Q: The target is a FLYWCH-type domain-containing protein from Bdelloidea.

Target sequence: MSKISENGTTKQKPRLDLNGHSYIQDRPYGEKIYWRCINYKSDSCHSRLRTCIITNSILKPPTEHSCKSNAIAHEVRVFSQQVAERALNTQETPEAIITNCYKNMSDPSIARLPVRENIKRRIRILRQNNQLVKEPNVPKFLSVPNELTLTHRKERFLCSDTGPGDDRILIFASPEQLQILQTSGEFLVDGTFKVVPEIFYQLFIIHTVYRNYVVPVIYALLRGKNTDTYQRLIDEILKIAPNWLPRLIMMDFEQASNY

Starting minibinder: RSENFEELREKFREALESTFSFYENNGSDFYRTVEELGRHQAERVDAILSGAAELGVITEEERRELLEELRELIERLVEELKRREEQ

Here is the predicted structure of the unmutated complex.
Amino acid sequence: MSKISENGTTKQKPRLDLNGHSYIQDRPYGEKIYWRCINYKSDSCHSRLRTCIITNSILKPPTEHSCKSNAIAHEVRVFSQQVAERALNTQETPEAIITNCYKNMSDPSIARLPVRENIKRRIRILRQNNQLVKEPNVPKFLSVPNELTLTHRKERFLCSDTGPGDDRILIFASPEQLQILQTSGEFLVDGTFKVVPEIFYQLFIIHTVYRNYVVPVIYALLRGKNTDTYQRLIDEILKIAPNWLPRLIMMDFEQASNY
Amino acid sequence: RSENFEELREKFREALESTFSFYENNGSDFYRTVEELGRHQAERVDAILSGAAELGVITEEERRELLEELRELIERLVEELKRREEQ
Repeated sequence: MSKISENGTTKQKPRLDLNGHSYIQDRPYGEKIYWRCINYKSDSCHSRLRTCIITNSILKPPTEHSCKSNAIAHEVRVFSQQVAERALNTQETPEAIITNCYKNMSDPSIARLPVRENIKRRIRILRQNNQLVKEPNVPKFLSVPNELTLTHRKERFLCSDTGPGDDRILIFASPEQLQILQTSGEFLVDGTFKVVPEIFYQLFIIHTVYRNYVVPVIYALLRGKNTDTYQRLIDEILKIAPNWLPRLIMMDFEQASNY
Repeated sequence: RSENFEELREKFREALESTFSFYENNGSDFYRTVEELGRHQAERVDAILSGAAELGVITEEERRELLEELRELIERLVEELKRREEQ
């Protein structure tokens, strides 16, 4: 039997579960909701189905899967979503949240969860970040003196400008990107170092793995080739994202003229 | 066109493709439609390119040209996602 979970993603997007497979919602069209297998990209699975937007009944059953079913992964996702929902919308203690969310999980799925103490820590962090993320610690550069760095409708993207100088750094991010940045621990920097020249600008894009995809979370324009440029970049990011706790930052270096 | 122009073009292309792929597979609480995603990405590109031009990384002419190219890329990504969602 099909089951539509209102909080099927970490962003509280609907997810449909049927016969050990999971589907994410495509956009609604008319009186129908189109669903595609969550493994569409990862396993090139093209299974799709349709439901009625009013009744949620299946209008067109799923086509054949080329991926395997994963009921355990579904249970783990549901647990994580329920924990986050309770953390943000109730005053339950972390222990009570964990106990209530465990109730309907199978033993194999429980074995796939983080240890209880890490779940409690996650709950406390979620509650703290909920108050901070509403107003991220963005420097008050709304008074940035150069109006050319502020478009009439884009000013919320420029989060940091260290000002004129040989080591100027500009950082761009949306509130959504800052939220993802602060909940992730492993990052990949996509930048290119050039051996010369005296004044050196480039775009650094910091990515993280989020929900099995590599997503950009920080764009930085860097001026200078100072050997501590990365430390200065990290320090500036910490000013706009004080809950950022990177555990691993991998550098992906590529010369512009690879031979 | 300068080497900085070409480098920005490639970095933005990769970042945009990653962003649209994420949206296709995970959805978003922030955007109801892929058109909204596209508009937001165009605004972000505009802001970053304006900063690049201020810093002298690219010329104003290069900024306008690259912005137009990236807006066209965003439109193609939006249309491609809409087409795949109808299958």

A: Every structure and change in binding described here is computed, not measured.

Q: Is it true that the binder swaps D29Q, Y31Q, E54Q and L55W would leave binding unaffected?

A: No, predicted binding drops sharply, with no reliable pose. On binder helix 2, Gln54 cannot keep glutamate's salt bridge to target Arg168, and Trp55 may crowd leucine's place against target Leu170, Tyr201 and Leu221. The loop swaps replace residues with little or no contact.

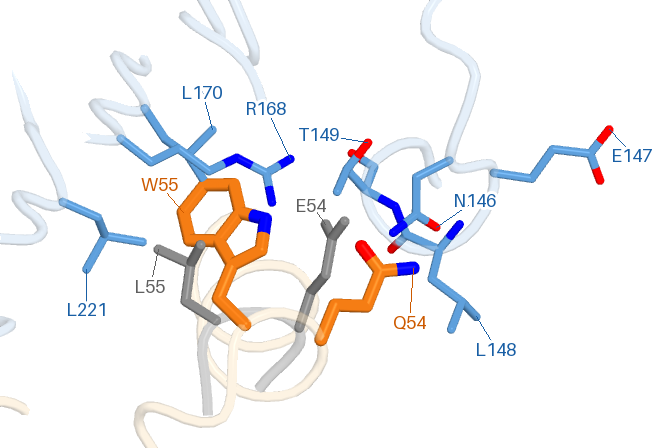
L55W and E54Q overlaid on the parent's pose near target Arg168, Leu170 and Leu221, with old side chains gray, new ones orange and target residues blue. Each close-up shows one of several predicted models, with close polar atoms joined by dashes; the discussion ignores those that don't recur across predictions.

Q: How would you categorise L8F, A15V, I48S and E54K together?

A: Strongly affinity-reducing in the prediction, and the placement is uncertain. Binder Ser48 probably cannot replace isoleucine's hydrophobic packing against target Phe172 and Tyr219, while Lys54 could repel target Arg168. The helix 1 swaps add bulk where the parent sequence meets target Leu203 and Tyr219.

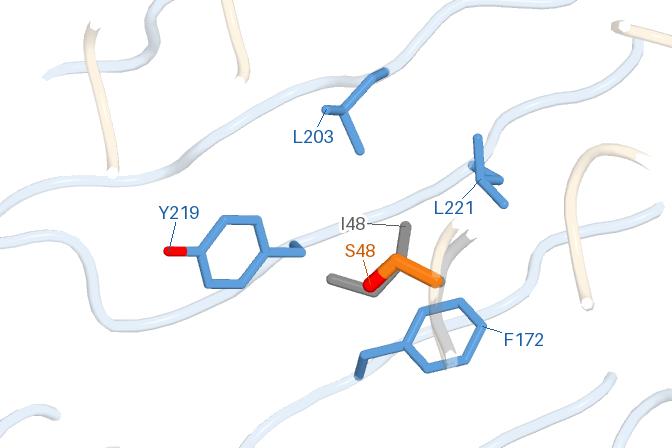
I48S overlaid on the parent's pose, with target Phe172 and Tyr219.

Q: Do E35Y, A42L, A52S and K82P weaken or strengthen binding?

A: They weaken predicted binding greatly, leaving no dependable pose. Of these binder positions, only Ala52 holds a steady contact, with target Leu221, which may suit polar serine poorly. Proline could also disrupt helix 3.

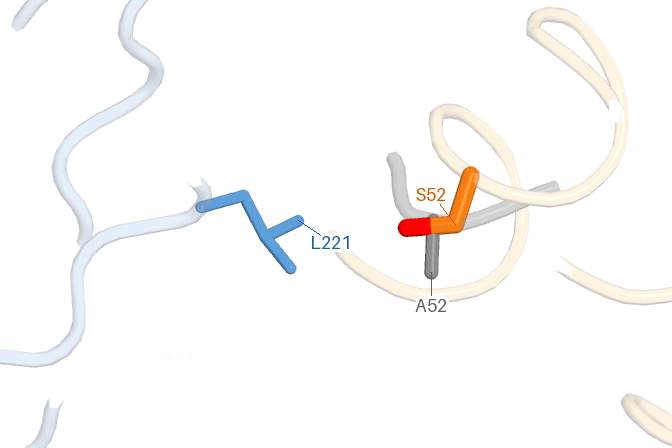
A52S overlaid on the parent's pose, with target Leu221.

Q: Would N25Q and I48M leave binding unaffected?

A: No, computed binding falls steeply and the complex becomes uncertain. Binder Asn25 hydrogen-bonds to target Tyr213, and Ile48 rests against target Phe172 and Tyr219. Both replacements are chemically similar but longer, so shape may matter.

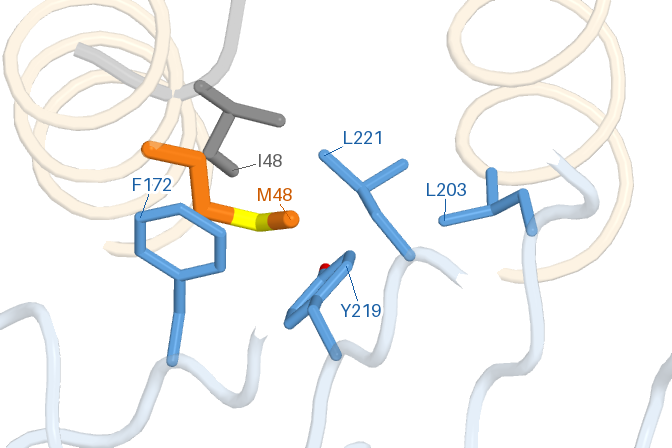
I48M with target Phe172, Leu203, Tyr219 and Leu221.

Q: What category fits E3R, F12M, Y31R and I48V?

A: Heavily affinity-reducing, as modelled, without a trustworthy pose. Binder Arg3 reverses the charge that pairs with target Lys194. Met12 and Val48 may fill less of the hydrophobic surface at target Leu203 and Phe172, respectively.

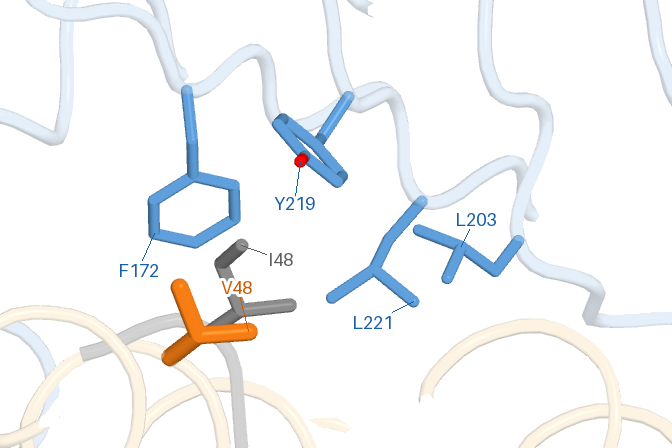
I48V overlaid on the parent's pose, with target Phe172 and Tyr219.

Q: Do E14R and D29E weaken or strengthen binding?

A: They strengthen predicted binding greatly, and this becomes the parent sequence. On binder helix 1, Glu14 sits near a like charge, target Asp190. Arginine instead forms salt bridges with target Asp190 and Glu254 and leans on Phe253. In the binder loop, Asp29 has no steady partner, whereas the longer glutamate pairs with target Arg211 and makes a backbone hydrogen bond with Gln128.

The pose shifts: binder Lys11 loses its salt bridge to target Asp190 but bonds to the Leu203 backbone, and binder Ala15 moves from target Tyr219 to Ile205. Better charge matching is a plausible reason for the gain, though neither swap is tested alone.

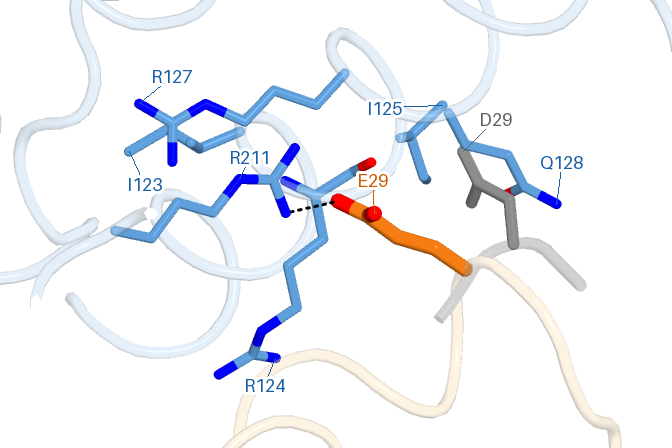
D29E, with the old binder overlaid on the new pose, near target Gln128 and Arg211.

Q: Is it true that K11E and F30Y would leave binding unchanged?

A: No, expected binding drops a long way, and no pose is convincing. Glu11 puts a negative binder charge beside target Asp190, probably undoing lysine's bond to the Leu203 backbone too. Binder Tyr30 adds a hydroxyl to the ring that meets target Glu176.

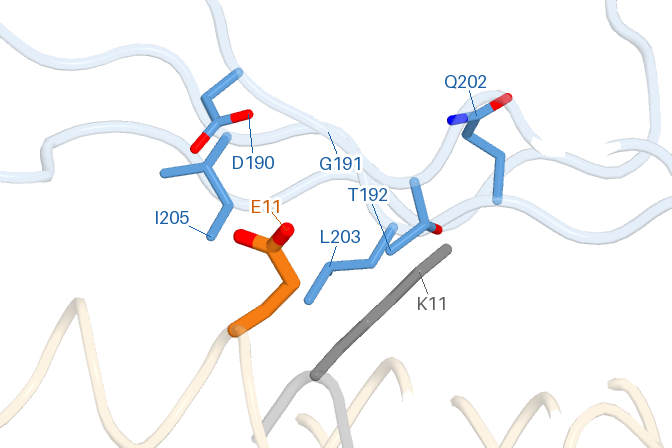
K11E with target Asp190, Gly191 and Leu203.

Q: How would you categorise E7Y, S21K, N25S and F30Y?

A: Strongly affinity-reducing, by prediction. Binder Lys21 and Ser25 keep the contacts with target Tyr213, Tyr30 still meets target Glu176, and Tyr7 gains a hydrogen bond to the target's Leu203 backbone. These contacts don't explain the drop, although the shifted pose takes binder Ala15 off target Ile205 and Pro216.

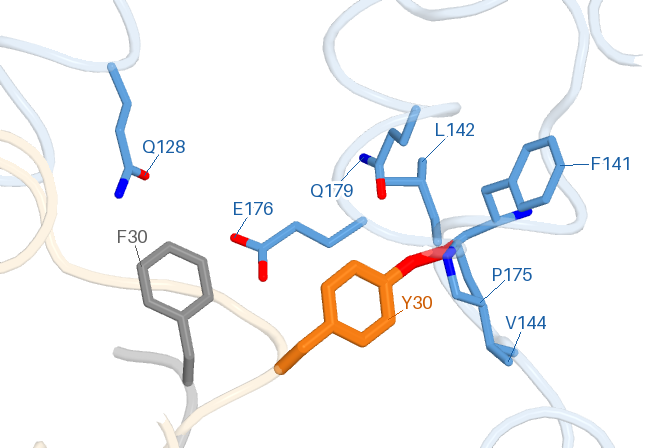
F30Y with target Pro175, Glu176 and Gln179.

Q: Do R14V and I48T weaken or strengthen binding?

A: They weaken modelled binding severely, with the placement in doubt. Binder Val14 cannot form arginine's salt bridges to target Asp190 and Glu254. Thr48 is smaller and more polar than isoleucine, probably a poor match for target Phe157, Phe172, Tyr219 and Leu221.

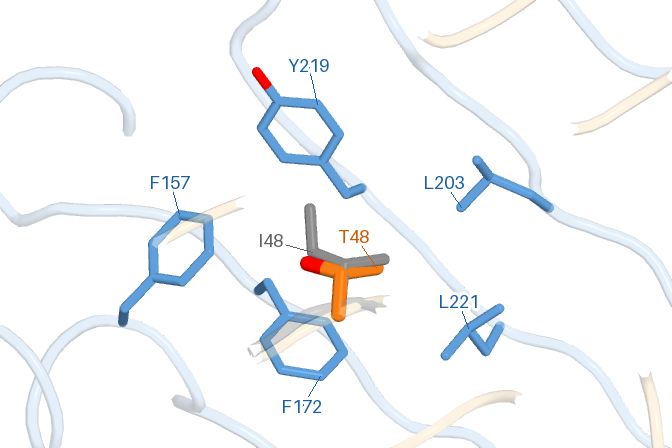
I48T overlaid on the parent's pose, with target Phe157, Phe172 and Tyr219.

Q: Would binding be unaffected by E7D, A15F, A52Y and V57Y?

A: No, predicted binding plunges, and no clear pose emerges. Binder Glu7 has little contact to lose, but aromatic rings may overfill the other sites: Ala15 lies against target Ile205 and Pro216, Ala52 against target Leu221, and Val57 against target Tyr201.

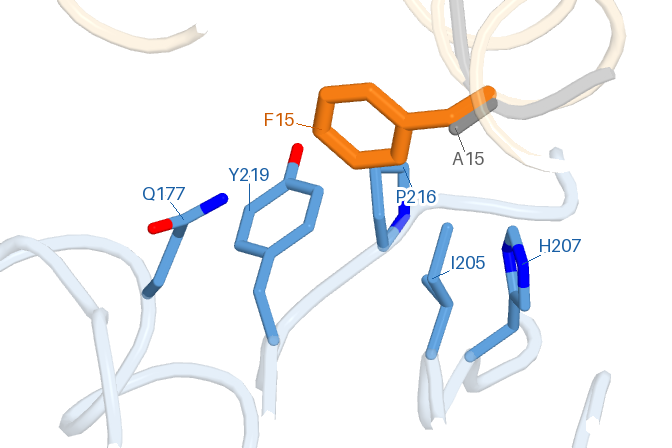
A15F overlaid on the parent's pose, with target Ile205 and Pro216.

Q: Which category do A47F and L55F fall into?

A: Markedly affinity-reducing in the calculation, with an unreliable pose. On binder helix 2, Ala47 meets target Phe157, and Leu55 meets target Arg168, Leu170 and Leu221. Both sites stay hydrophobic, so the rings' size or shape may be the difficulty.

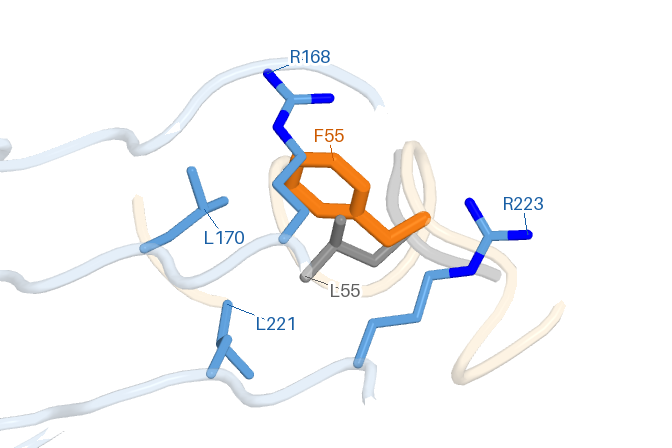
L55F overlaid on the parent's pose, with target Arg168, Leu170 and Leu221.

Q: Do A15G and L55F weaken or strengthen binding?

A: They weaken predicted binding substantially. Binder Phe55 keeps leucine's partners and also reaches target Leu222 and Arg223, but Gly15 loses target Ile205 and only grazes Pro216. As the pose shifts, binder Phe12 leaves target Leu203 and binder Ile48 leaves target Phe157. Those losses may outweigh the gains, and glycine may loosen the helix.

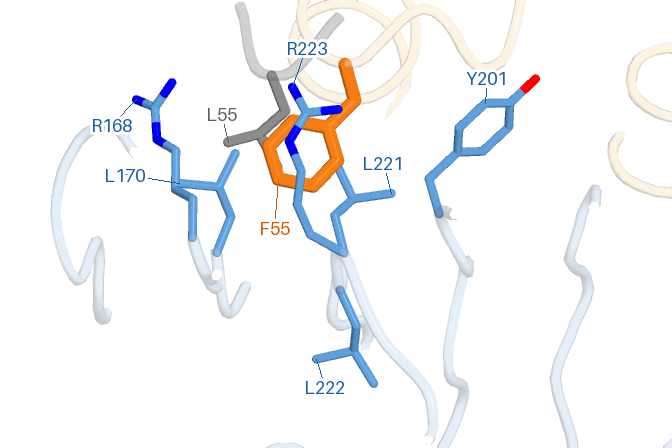
L55F with target Leu170, Leu221, Leu222 and Arg223.

Q: Is it true that A47I and G51D would make no difference?

A: No, computed binding falls sharply, and the binder's position is unresolved. Binder Ile47 adds bulk beside target Phe157. Asp51 puts a charge where glycine skims target Leu170 and Leu221, and burying it could be costly. This round cannot separate the two effects.

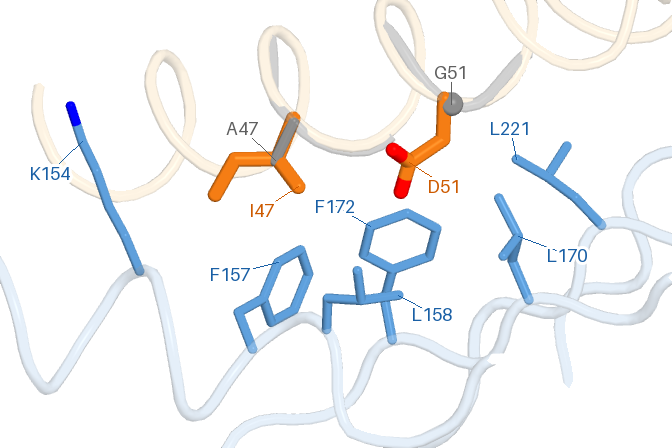
A47I and G51D overlaid on the parent's pose, with target Phe157, Leu170 and Leu221.

Q: How would you categorise F12M and E29K?

A: Affinity-reducing, by a clear but moderate predicted margin. Binder Met12 retains target Leu203 and adds Tyr219. Binder Lys29 loses glutamate's links to target Arg211 and Gln128, merely brushing Gln128 and Gln131. That loss may contribute, as may a shift that separates binder Ala15 from target Ile205 and binder Ile48 from target Phe157.

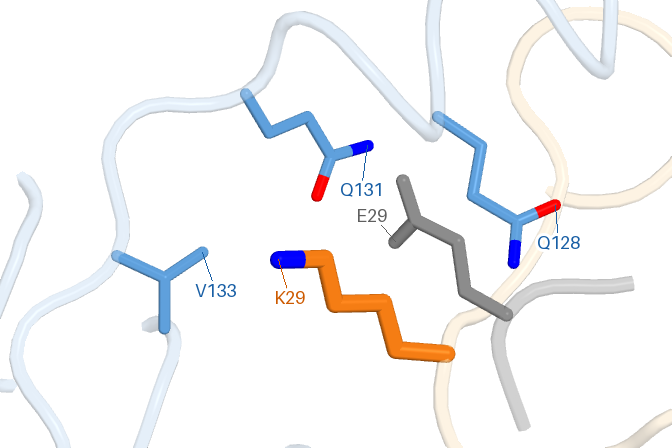
E29K, with the old binder overlaid on the new pose, near target Gln128 and Gln131.

Q: Do K11R, A15K, N25V and E29L weaken or strengthen binding?

A: They weaken expected binding greatly, with no credible pose. Binder Val25 and Leu29 lack the polar groups that engage target Tyr213 and Arg211. Lys15 brings length and charge to alanine's nonpolar site at target Ile205, while Arg11 keeps its charge but changes shape.

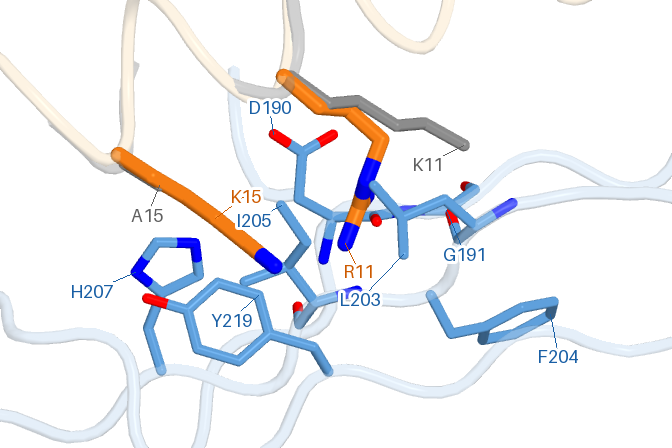
K11R and A15K overlaid on the parent's pose, with target Asp190, Leu203 and Ile205.

Q: Would E3K, E29A, R44E and I48K leave binding as it is?

A: No, predicted binding drops steeply, and the arrangement is uncertain. Binder Lys48 would place a charge among the target's aromatic rings. Ala29 cannot pair with target Arg211, and Glu44 replaces an arginine that lies on target Phe157 and hydrogen-bonds to Ser174. Binder Glu3 has no steady contact in the parent sequence.

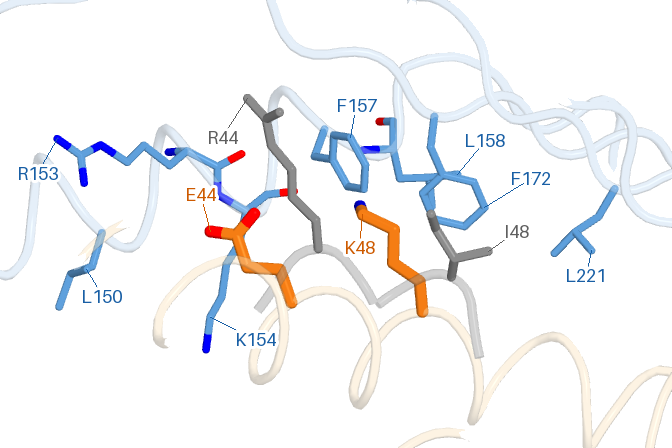
I48K and R44E overlaid on the parent's pose, with target Phe157, Phe172 and Leu221.

Q: What category fits S18A, T19S, N25H and A47I?

A: Affinity-enhancing, by a clear predicted margin, so all four swaps are kept. Binder Ile47 extends alanine's contact with target Phe157 to Lys154 and Phe172, plausibly filling hydrophobic space. His25 preserves the hydrogen bond and packing with target Tyr213, while Ala18 and Ser19 make only glancing contact. Binder Asn26 gains a bond to the target's Arg211 backbone. No swap is isolated, but this result points toward G51D as the trouble in the earlier A47I round.

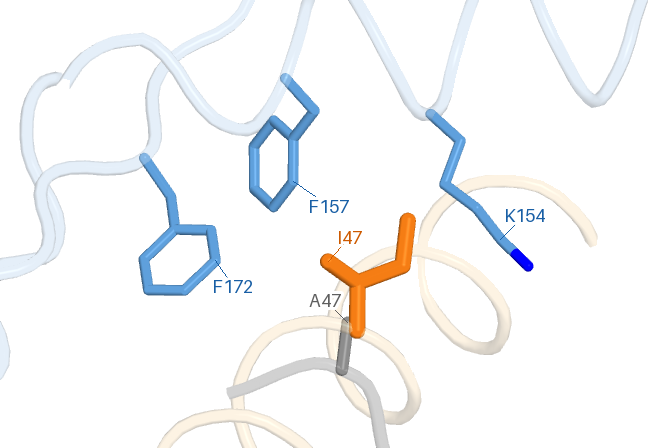
A47I with target Lys154, Phe157 and Phe172.

Q: Which design is best overall?

A: This last one, carrying E14R, S18A, T19S, N25H, D29E and A47I. It is predicted to bind far better than the start, with a confidently modelled interface.

Final sequence: RSENFEELREKFRRALEASFSFYEHNGSEFYRTVEELGRHQAERVDIILSGAAELGVITEEERRELLEELRELIERLVEELKRREEQ

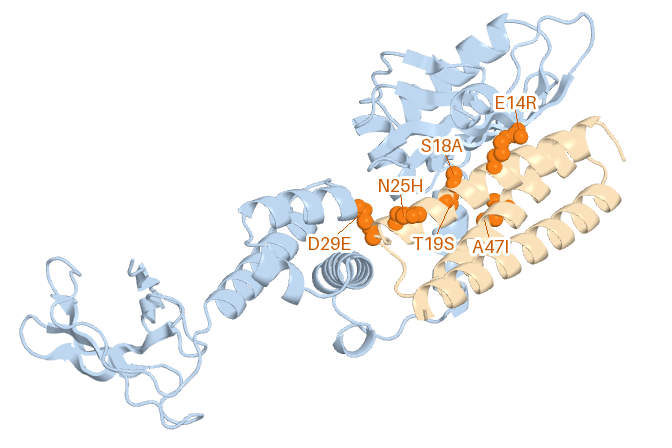
The final complex, target pale blue and binder pale orange, with side chains that differ from the start as orange spheres.

Q: What does this target want from a binder?

A: The predictions favor aliphatic side chains on binder helix 2: Ile47, Ile48, Ala52 and Leu55 against target Phe157, Leu170, Phe172, Tyr219 and Leu221. On binder helix 1, they favor Leu8 and Phe12 at target Leu203, a small Ala15 at target Ile205 and Pro216, Phe22 by target Tyr210 and Val215, and a hydrogen-bonding residue at 25 for target Tyr213.

Around this packing, they favor binder Lys11 and Arg14 near target Asp190, with Arg14 also reaching Glu254, and binder Glu54 opposite target Arg168. Binder Glu29 is favored too, though in the final model it bonds to target Tyr210 and touches Gln131 instead of pairing with Arg211.

They disfavor replacing binder Ile48, aromatic rings at binder positions 15, 52 or 55, charges in the hydrophobic patch, and like charges facing each other. Since swaps always come in groups, each individual preference remains an inference.